# Fitting an antibody Fv to an acidic site on a DUF3126 family protein

The target, a DUF3126 family protein from Hyphomicrobiales, presents a strongly acidic loop beside strands that expose hydrophobic side chains. Carboxylates are costly to take out of water unless they find charged or hydrogen-bonding partners, whereas nonpolar surfaces need a close fit. A binder here faces both problems at once.

Target sequence: MDRAELDRLQDYLRRMLNPEIGLATRARVENMAEVILGDEPIGRVTLDDEDGDRSFNVTVPIEMPAVNPNLNEAVRGKFGNQKLRVVPRPKKTDSSEIYLDDEYIAVLFRDDASGRSWTFEMAVLDIDLEPEE

Starting Fv: VH: EVQLQQSGADLVKPGASVKLSCTASGFFIFLYITHWVKQRPEQGLEWIGRIIALRSHTKYDPKFQGKATITTDTSSNTAYLQLSSLTSEDTAVYYCASRLLFPTKRKDYWGQGTSVTVSS VL: DIQMTQSPASLSASVGETVTITCRASGNVGNLLAWYQQKQGKSPQLLVYSASKLADGVPSRFSGSGSGTQYSLKINSLQPEDFGSYYCQHSLNGTGTFGGGTKLEIK

A model of the two together, with the target as the first chain:
Amino acid sequence: MDRAELDRLQDYLRRMLNPEIGLATRARVENMAEVILGDEPIGRVTLDDEDGDRSFNVTVPIEMPAVNPNLNEAVRGKFGNQKLRVVPRPKKTDSSEIYLDDEYIAVLFRDDASGRSWTFEMAVLDIDLEPEE
Amino acid sequence: EVQLQQSGADLVKPGASVKLSCTASGFFIFLYITHWVKQRPEQGLEWIGRIIALRSHTKYDPKFQGKATITTDTSSNTAYLQLSSLTSEDTAVYYCASRLLFPTKRKDYWGQGTSVTVSS
Amino acid sequence: DIQMTQSPASLSASVGETVTITCRASGNVGNLLAWYQQKQGKSPQLLVYSASKLADGVPSRFSGSGSGTQYSLKINSLQPEDFGSYYCQHSLNGTGTFGGGTKLEIK
């Protein structure tokens, strides 16, 4: 990822998730960045450019609280964003859709049968980073 | 088990439209890029276009602009190809193919193909 | 609009031989190039992606190479199951343009 691309991605994630998000890169790891919220690493971004549709995969682990489990609250709390909504799919117990207001932005996958560990996955495409008028 | 199941063979009249389906099982099509490919008997593979289901974002080969419309329905986990104003040149086998939007290792899933025959 | 010129259009070879199929792009495709195998009456199957990476389950006798505008698929020690049609495809800018194909037949 080059710096200009990383800056646009960071700005996008700040708009969609939380204005305090930062992206941190490491030397010699060219296709990955850590997602930082404030001072806390919360997840990672990986780049896929092997098929001409460049995409950035944002992956954030979500832990359900043992007391009063609630996917909406877990996701909202992780990102500090009360506009996020977790919408379960009918007859699908292993994944849910995530919306910002009315916009579908990500999928939440259950990691195991316990239902305590989930993974937020968001794809960001080149078209998402282009200016809109 | 992961697979794409395409709709059955179709015999249609010139000037009509047809809508082909491609239903995924074992994966959530919303996280996939789905392509449609045409193959006439004496010709090779022709790329029609693709949809990124997460954004309903499409691209088409210019030869199919106005001929083909690609859509998805996430509730039924199905991608569609609609062909309009059919002529004898549209007689072909049509394949769908899907791959994960952000894989660490590429894996393609292909449907079995749907034969469309346009006859008077 | 980048076109793919694939050659040869057809090729006859014997089991055990080594063959090479080529694709030339009308412009740089940045290693966004895949190779597919299609056996008679079957769906295409991915062999190579990103110019040189083998797909899972593809035998090591297949190899892809090239860069820029020139790409090749090499099949070492042909087996009976390798006969069929082969296609290159570039995916620059999210497209999927195929080459014209190569029919590989038993001699």

Nothing here is measured: the structures are computed, and each change in binding is a model's estimate. Numbering runs sequentially along each chain. Antibody residues carry VH or VL, and all others belong to the target. Each candidate is built on, and compared with, the working design, meaning the best so far.

## VL S91G

VL Ser91, in CDR-L3, rests against Asp51 of the acidic loop and hydrogen-bonds to its backbone. The predicted effect of S91G on binding is essentially nil, so the serine stays.

The glycine only grazes Asp51 and Gly52, while VH Phe102 picks up Glu121. Either the serine's hydrogen bond is worth little or the gain elsewhere offsets it.

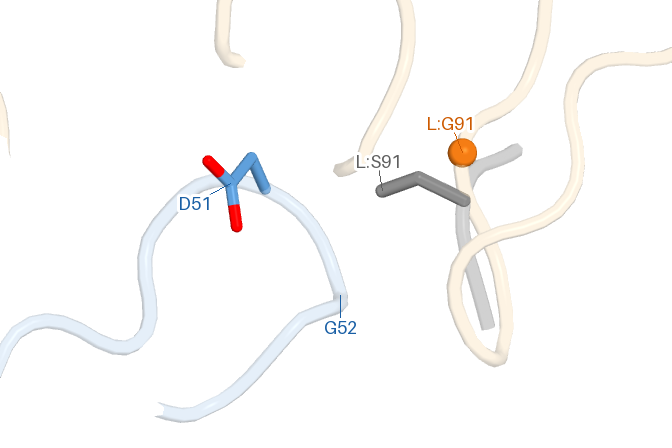
VL S91G beside target Asp51 and Gly52, with the old side chain gray, the new one orange and target residues blue. Each close-up shows one of several predicted models, with close polar atoms joined by dashes; the description keeps to bonds found in a majority of the models.

## VL G94R

Further along CDR-L3, VL Gly94 makes a backbone-to-backbone hydrogen bond with Gly52. Following G94R, the complex shows impaired predicted binding, and the replacement is dropped.

The model cannot place this candidate reliably. Arginine looks attractive near an acidic loop, but such a close backbone approach may require glycine's small size or flexibility.

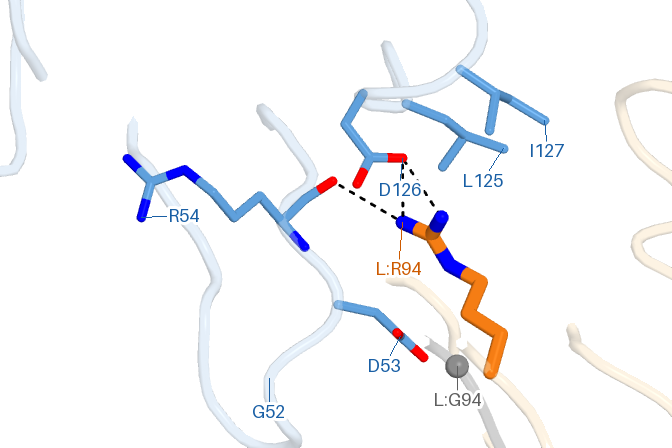
VL G94R with target Gly52, Asp53, Arg54 and Leu125 to Ile127.

## VH R55P and R99L

VH Arg55, in CDR-H2, forms a salt bridge with Asp128, lies against Leu125 and hydrogen-bonds to the Ala123 backbone. VH Arg99, in CDR-H3, packs against Asp51 and pairs with its charge. Replacing them with proline and leucine is predicted to be worse than the working design, which stands.

No dependable pose emerges. Both replacements remove a positive charge facing a carboxylate, a plausible cost, but their shares cannot be separated.

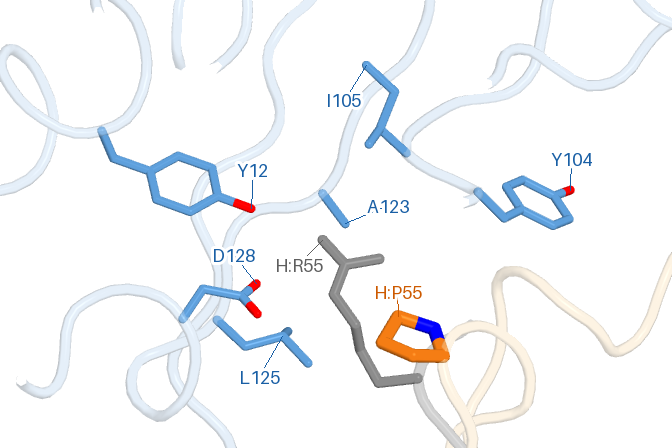
VH R55P, laid onto the earlier design's pose, near target Tyr12, Ala123, Leu125 and Asp128.

## VH L54M and R55F

This candidate changes VH Leu54, which touches Ala123, together with its neighbor VH Arg55, the partner of Asp128. The model expects binding to fall, and neither replacement is kept.

The arrangement of the complex is again uncertain. Phenylalanine offers packing surface but no charge for Asp128, though the methionine could also be responsible.

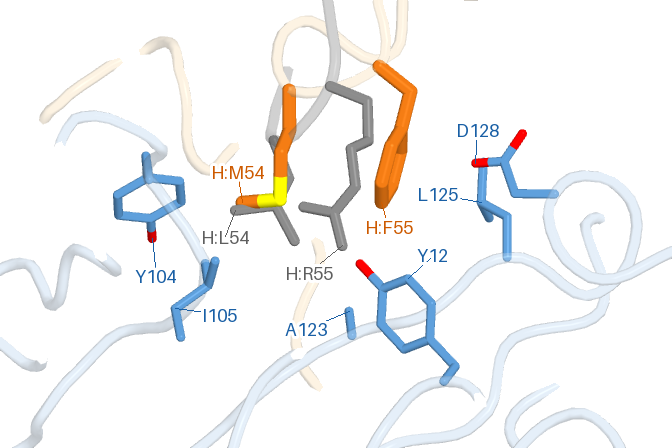
VH L54M and R55F near target Tyr104, Ala123, Leu125 and Asp128.

## VH R55Y

Here VH Arg55, with its links to Ala123, Leu125 and Asp128, is the only residue changed. The computed effect of tyrosine is unfavorable, so arginine remains.

There is no trustworthy pose to inspect, but this time the loss belongs to one position. Proline, phenylalanine and tyrosine all lack arginine's charge and flexible reach, which suggests that those properties matter here.

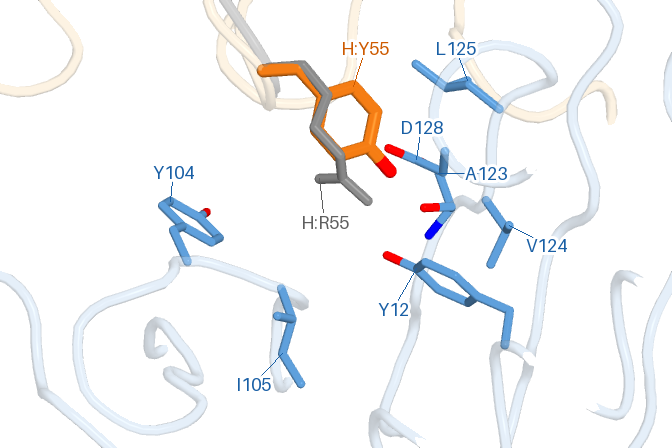
VH R55Y, laid onto the earlier design's pose, near target Ala123, Leu125 and Asp128.

## VH F102L

VH Phe102, in CDR-H3, lies on the strands against Asn57 and Ala123. With F102L, the modelled complex shows improved binding, and this candidate becomes the working design.

The leucine packs against Glu121 instead, and VL Leu32 loses touch with Gly52. A smaller, branched side chain may settle onto the strands more easily, although the contacts alone do not explain the gain.

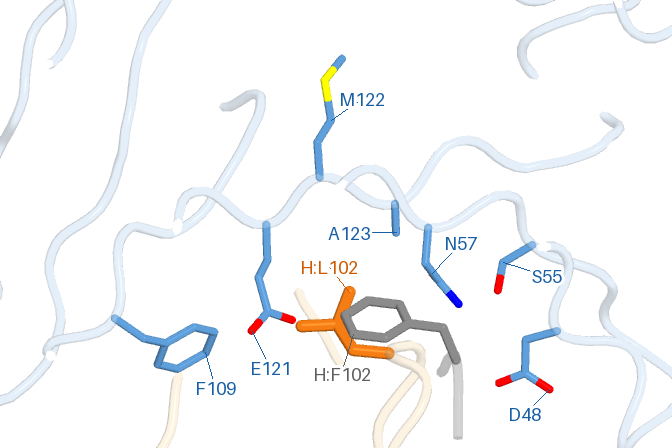
VH F102L with target Asn57, Phe109, Glu121 and Ala123.

## VL L32Y

VL Leu32, in CDR-L1, now touches only Asp51. Against the working design, L32Y is predicted to bind better, and it is carried forward.

The tyrosine hydrogen-bonds to Asp49 and packs along Asp49, Asp51 and Gly52. It probably suits this loop because its ring covers surface while its hydroxyl supplies a polar partner, which leucine cannot do.

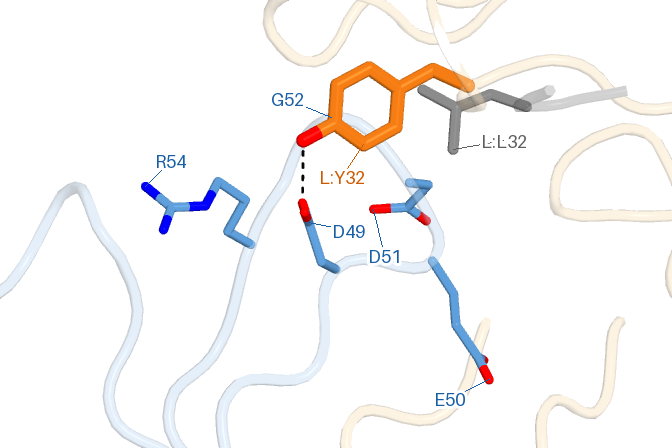
VL L32Y beside target Asp49, Glu50, Asp51, Gly52 and Arg54.

## VH F30M and T104Y

VH Phe30, in CDR-H1, leans on the target's Tyr104, while VH Thr104, in CDR-H3, has no lasting contact. For F30M with T104Y, the model expects binding to rise, and both join the working design.

The methionine keeps the contact with target Tyr104, which VH Phe28 now also reaches. The new VH tyrosine just brushes Phe109. Better packing over the hydrophobic strands is plausible, but neither replacement can be credited alone.

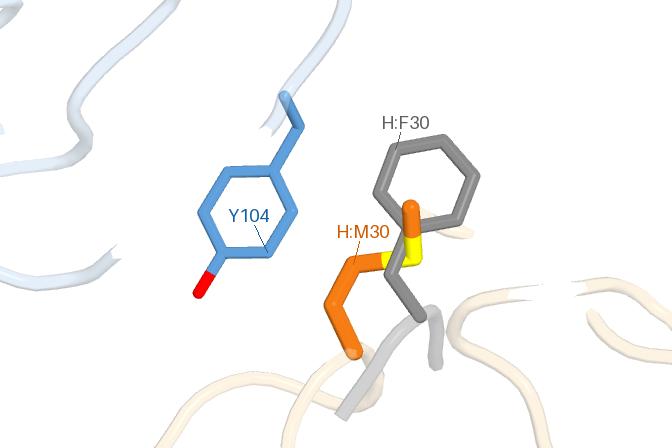
VH F30M beside target Tyr104.

## VH L31F

VH Leu31, also in CDR-H1, sits against Val107 and Phe109. The predicted effect of L31F is unfavorable, and leucine is retained.

The phenylalanine keeps Val107 but trades Phe109 for target Tyr104, which VH Phe28 no longer touches. The larger ring seems to fit this spot less well, even though it is just as nonpolar.

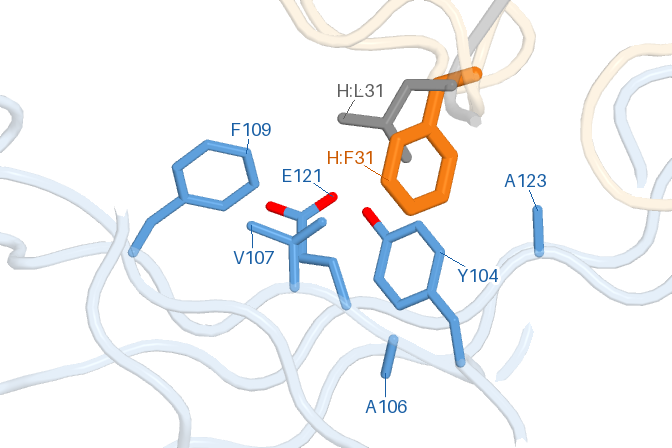
VH L31F with target Tyr104, Val107 and Phe109.

## VH P103L and VL G94N

VH Pro103, in CDR-H3, packs against Asn57 and Glu121, and VL Gly94 holds its backbone bond to Gly52. Following P103L and G94N, predicted binding is severely impaired, and both are discarded.

The model finds no convincing placement. Losing proline may loosen CDR-H3, and asparagine may disturb the glycine's close approach, as suspected for arginine. Either or both could account for the drop.

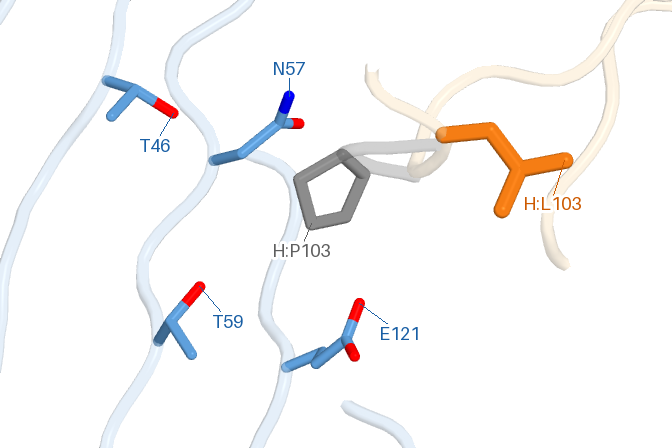
VH P103L near target Thr46, Asn57, Thr59 and Glu121.

## VH R99Y

In the working design, VH Arg99 forms salt bridges with Asp48 and Asp51 and hydrogen-bonds to the Asp53 backbone. R99Y is predicted to be far worse, so the arginine stays.

The tyrosine makes no stable contact, and VH Pro103 loses Glu121. A guanidinium group can serve several acceptors while balancing their charge. Neither tyrosine nor the earlier leucine can do so, which likely leaves the clustered carboxylates poorly compensated.

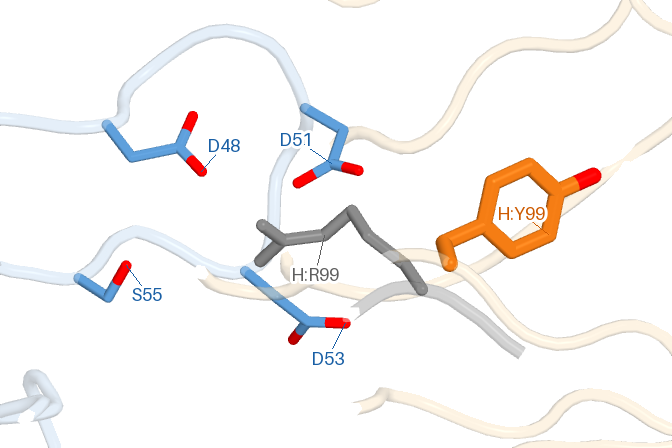
VH R99Y with target Asp48, Asp51, Asp53 and Ser55.

## VH F28P

VH Phe28, in CDR-H1, spreads across Arg89, Glu97 and target Tyr104. For F28P, the model expects binding to rise, and the proline is adopted.

It touches only Arg89, but VH Arg106 in CDR-H3 gains a salt bridge with Asp51. Proline may stiffen CDR-H1 or let the Fv sit differently, so the benefit could arise away from the replaced residue.

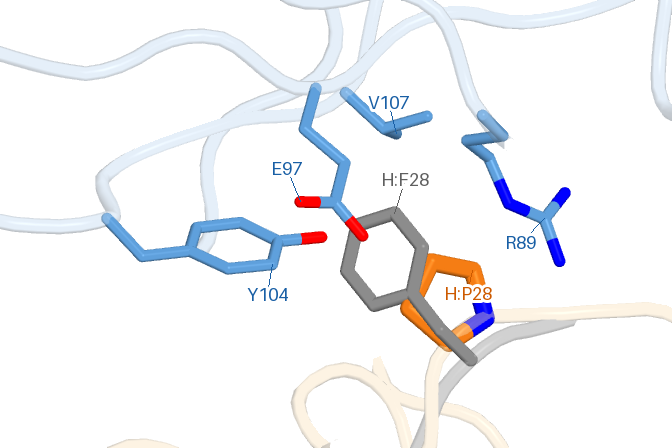
VH F28P with target Arg89, Glu97, Tyr104 and Val107.

## VL N93D

VL Asn93, in CDR-L3, makes only glancing contact with Gly52. The computed effect of N93D is about neutral, and it is not taken up.

Aspartate stays equally peripheral, while VH Leu54 gains contact with Ala123. The added negative charge is probably tolerated because it remains mostly in solvent.

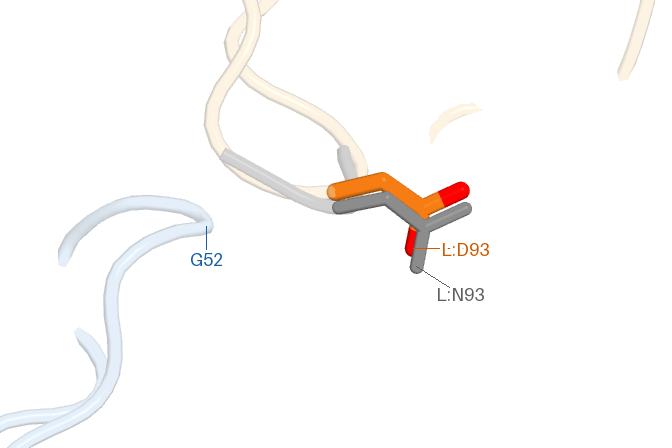
VL N93D beside target Gly52.

## VH H57N

VH His57, in CDR-H2, rests on Ile127. After H57N, the complex shows roughly unchanged predicted binding, so histidine remains.

Asparagine touches Ile127 too, suggesting that this contact does not need a ring.

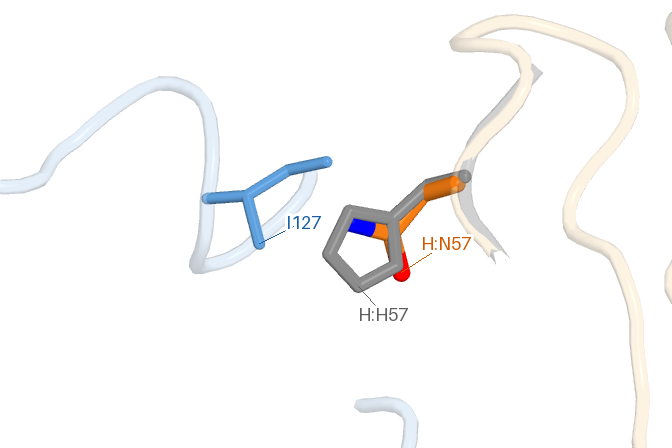
VH H57N beside target Ile127.

## The final design

The best design overall carries VH F28P, F30M, F102L and T104Y, together with VL L32Y. It is predicted to bind far better than the starting Fv, and its interface is modelled with confidence.

Final Fv: VH: EVQLQQSGADLVKPGASVKLSCTASGFPIMLYITHWVKQRPEQGLEWIGRIIALRSHTKYDPKFQGKATITTDTSSNTAYLQLSSLTSEDTAVYYCASRLLLPYKRKDYWGQGTSVTVSS VL: DIQMTQSPASLSASVGETVTITCRASGNVGNYLAWYQQKQGKSPQLLVYSASKLADGVPSRFSGSGSGTQYSLKINSLQPEDFGSYYCQHSLNGTGTFGGGTKLEIK

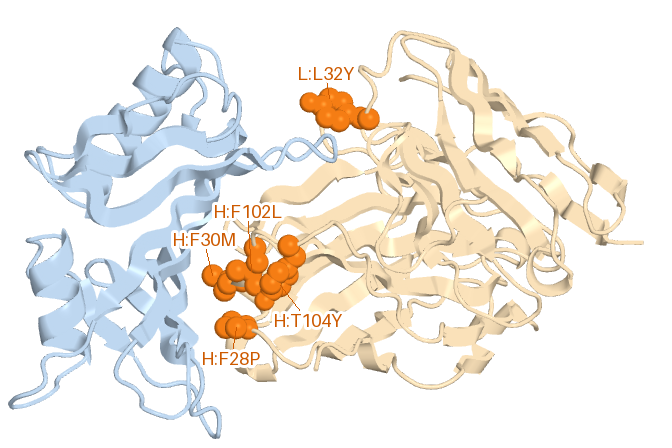
The final complex, with the target pale blue, the binder pale orange and side chains that differ from the start as orange spheres.

## What this target wants from a binder

At the acidic loop, the predictions favor positive charge and hydrogen-bond donors: VH Arg99 for Asp48 and Asp51, and VL Tyr32 for Asp49. VH Arg106 and VH Arg50 add salt bridges to Asp51 and Asp53, though neither is tested by replacement. Beyond the loop, the predictions favor VH Arg55 facing Asp128.

On the strands, they favor leucine over phenylalanine at VH 31, against Val107, and at VH 102, against Phe109 and Glu121. Proline is preferred at VH 28, while VH Met30 and VH Tyr104 are supported only as a pair. VL 91, VL 93 and VH 57 tolerate the replacements tried.

The predictions argue against neutral substitutes for VH Arg55 or VH Arg99, against adding a side chain at VL Gly94 and, less certainly, against replacing VH Pro103.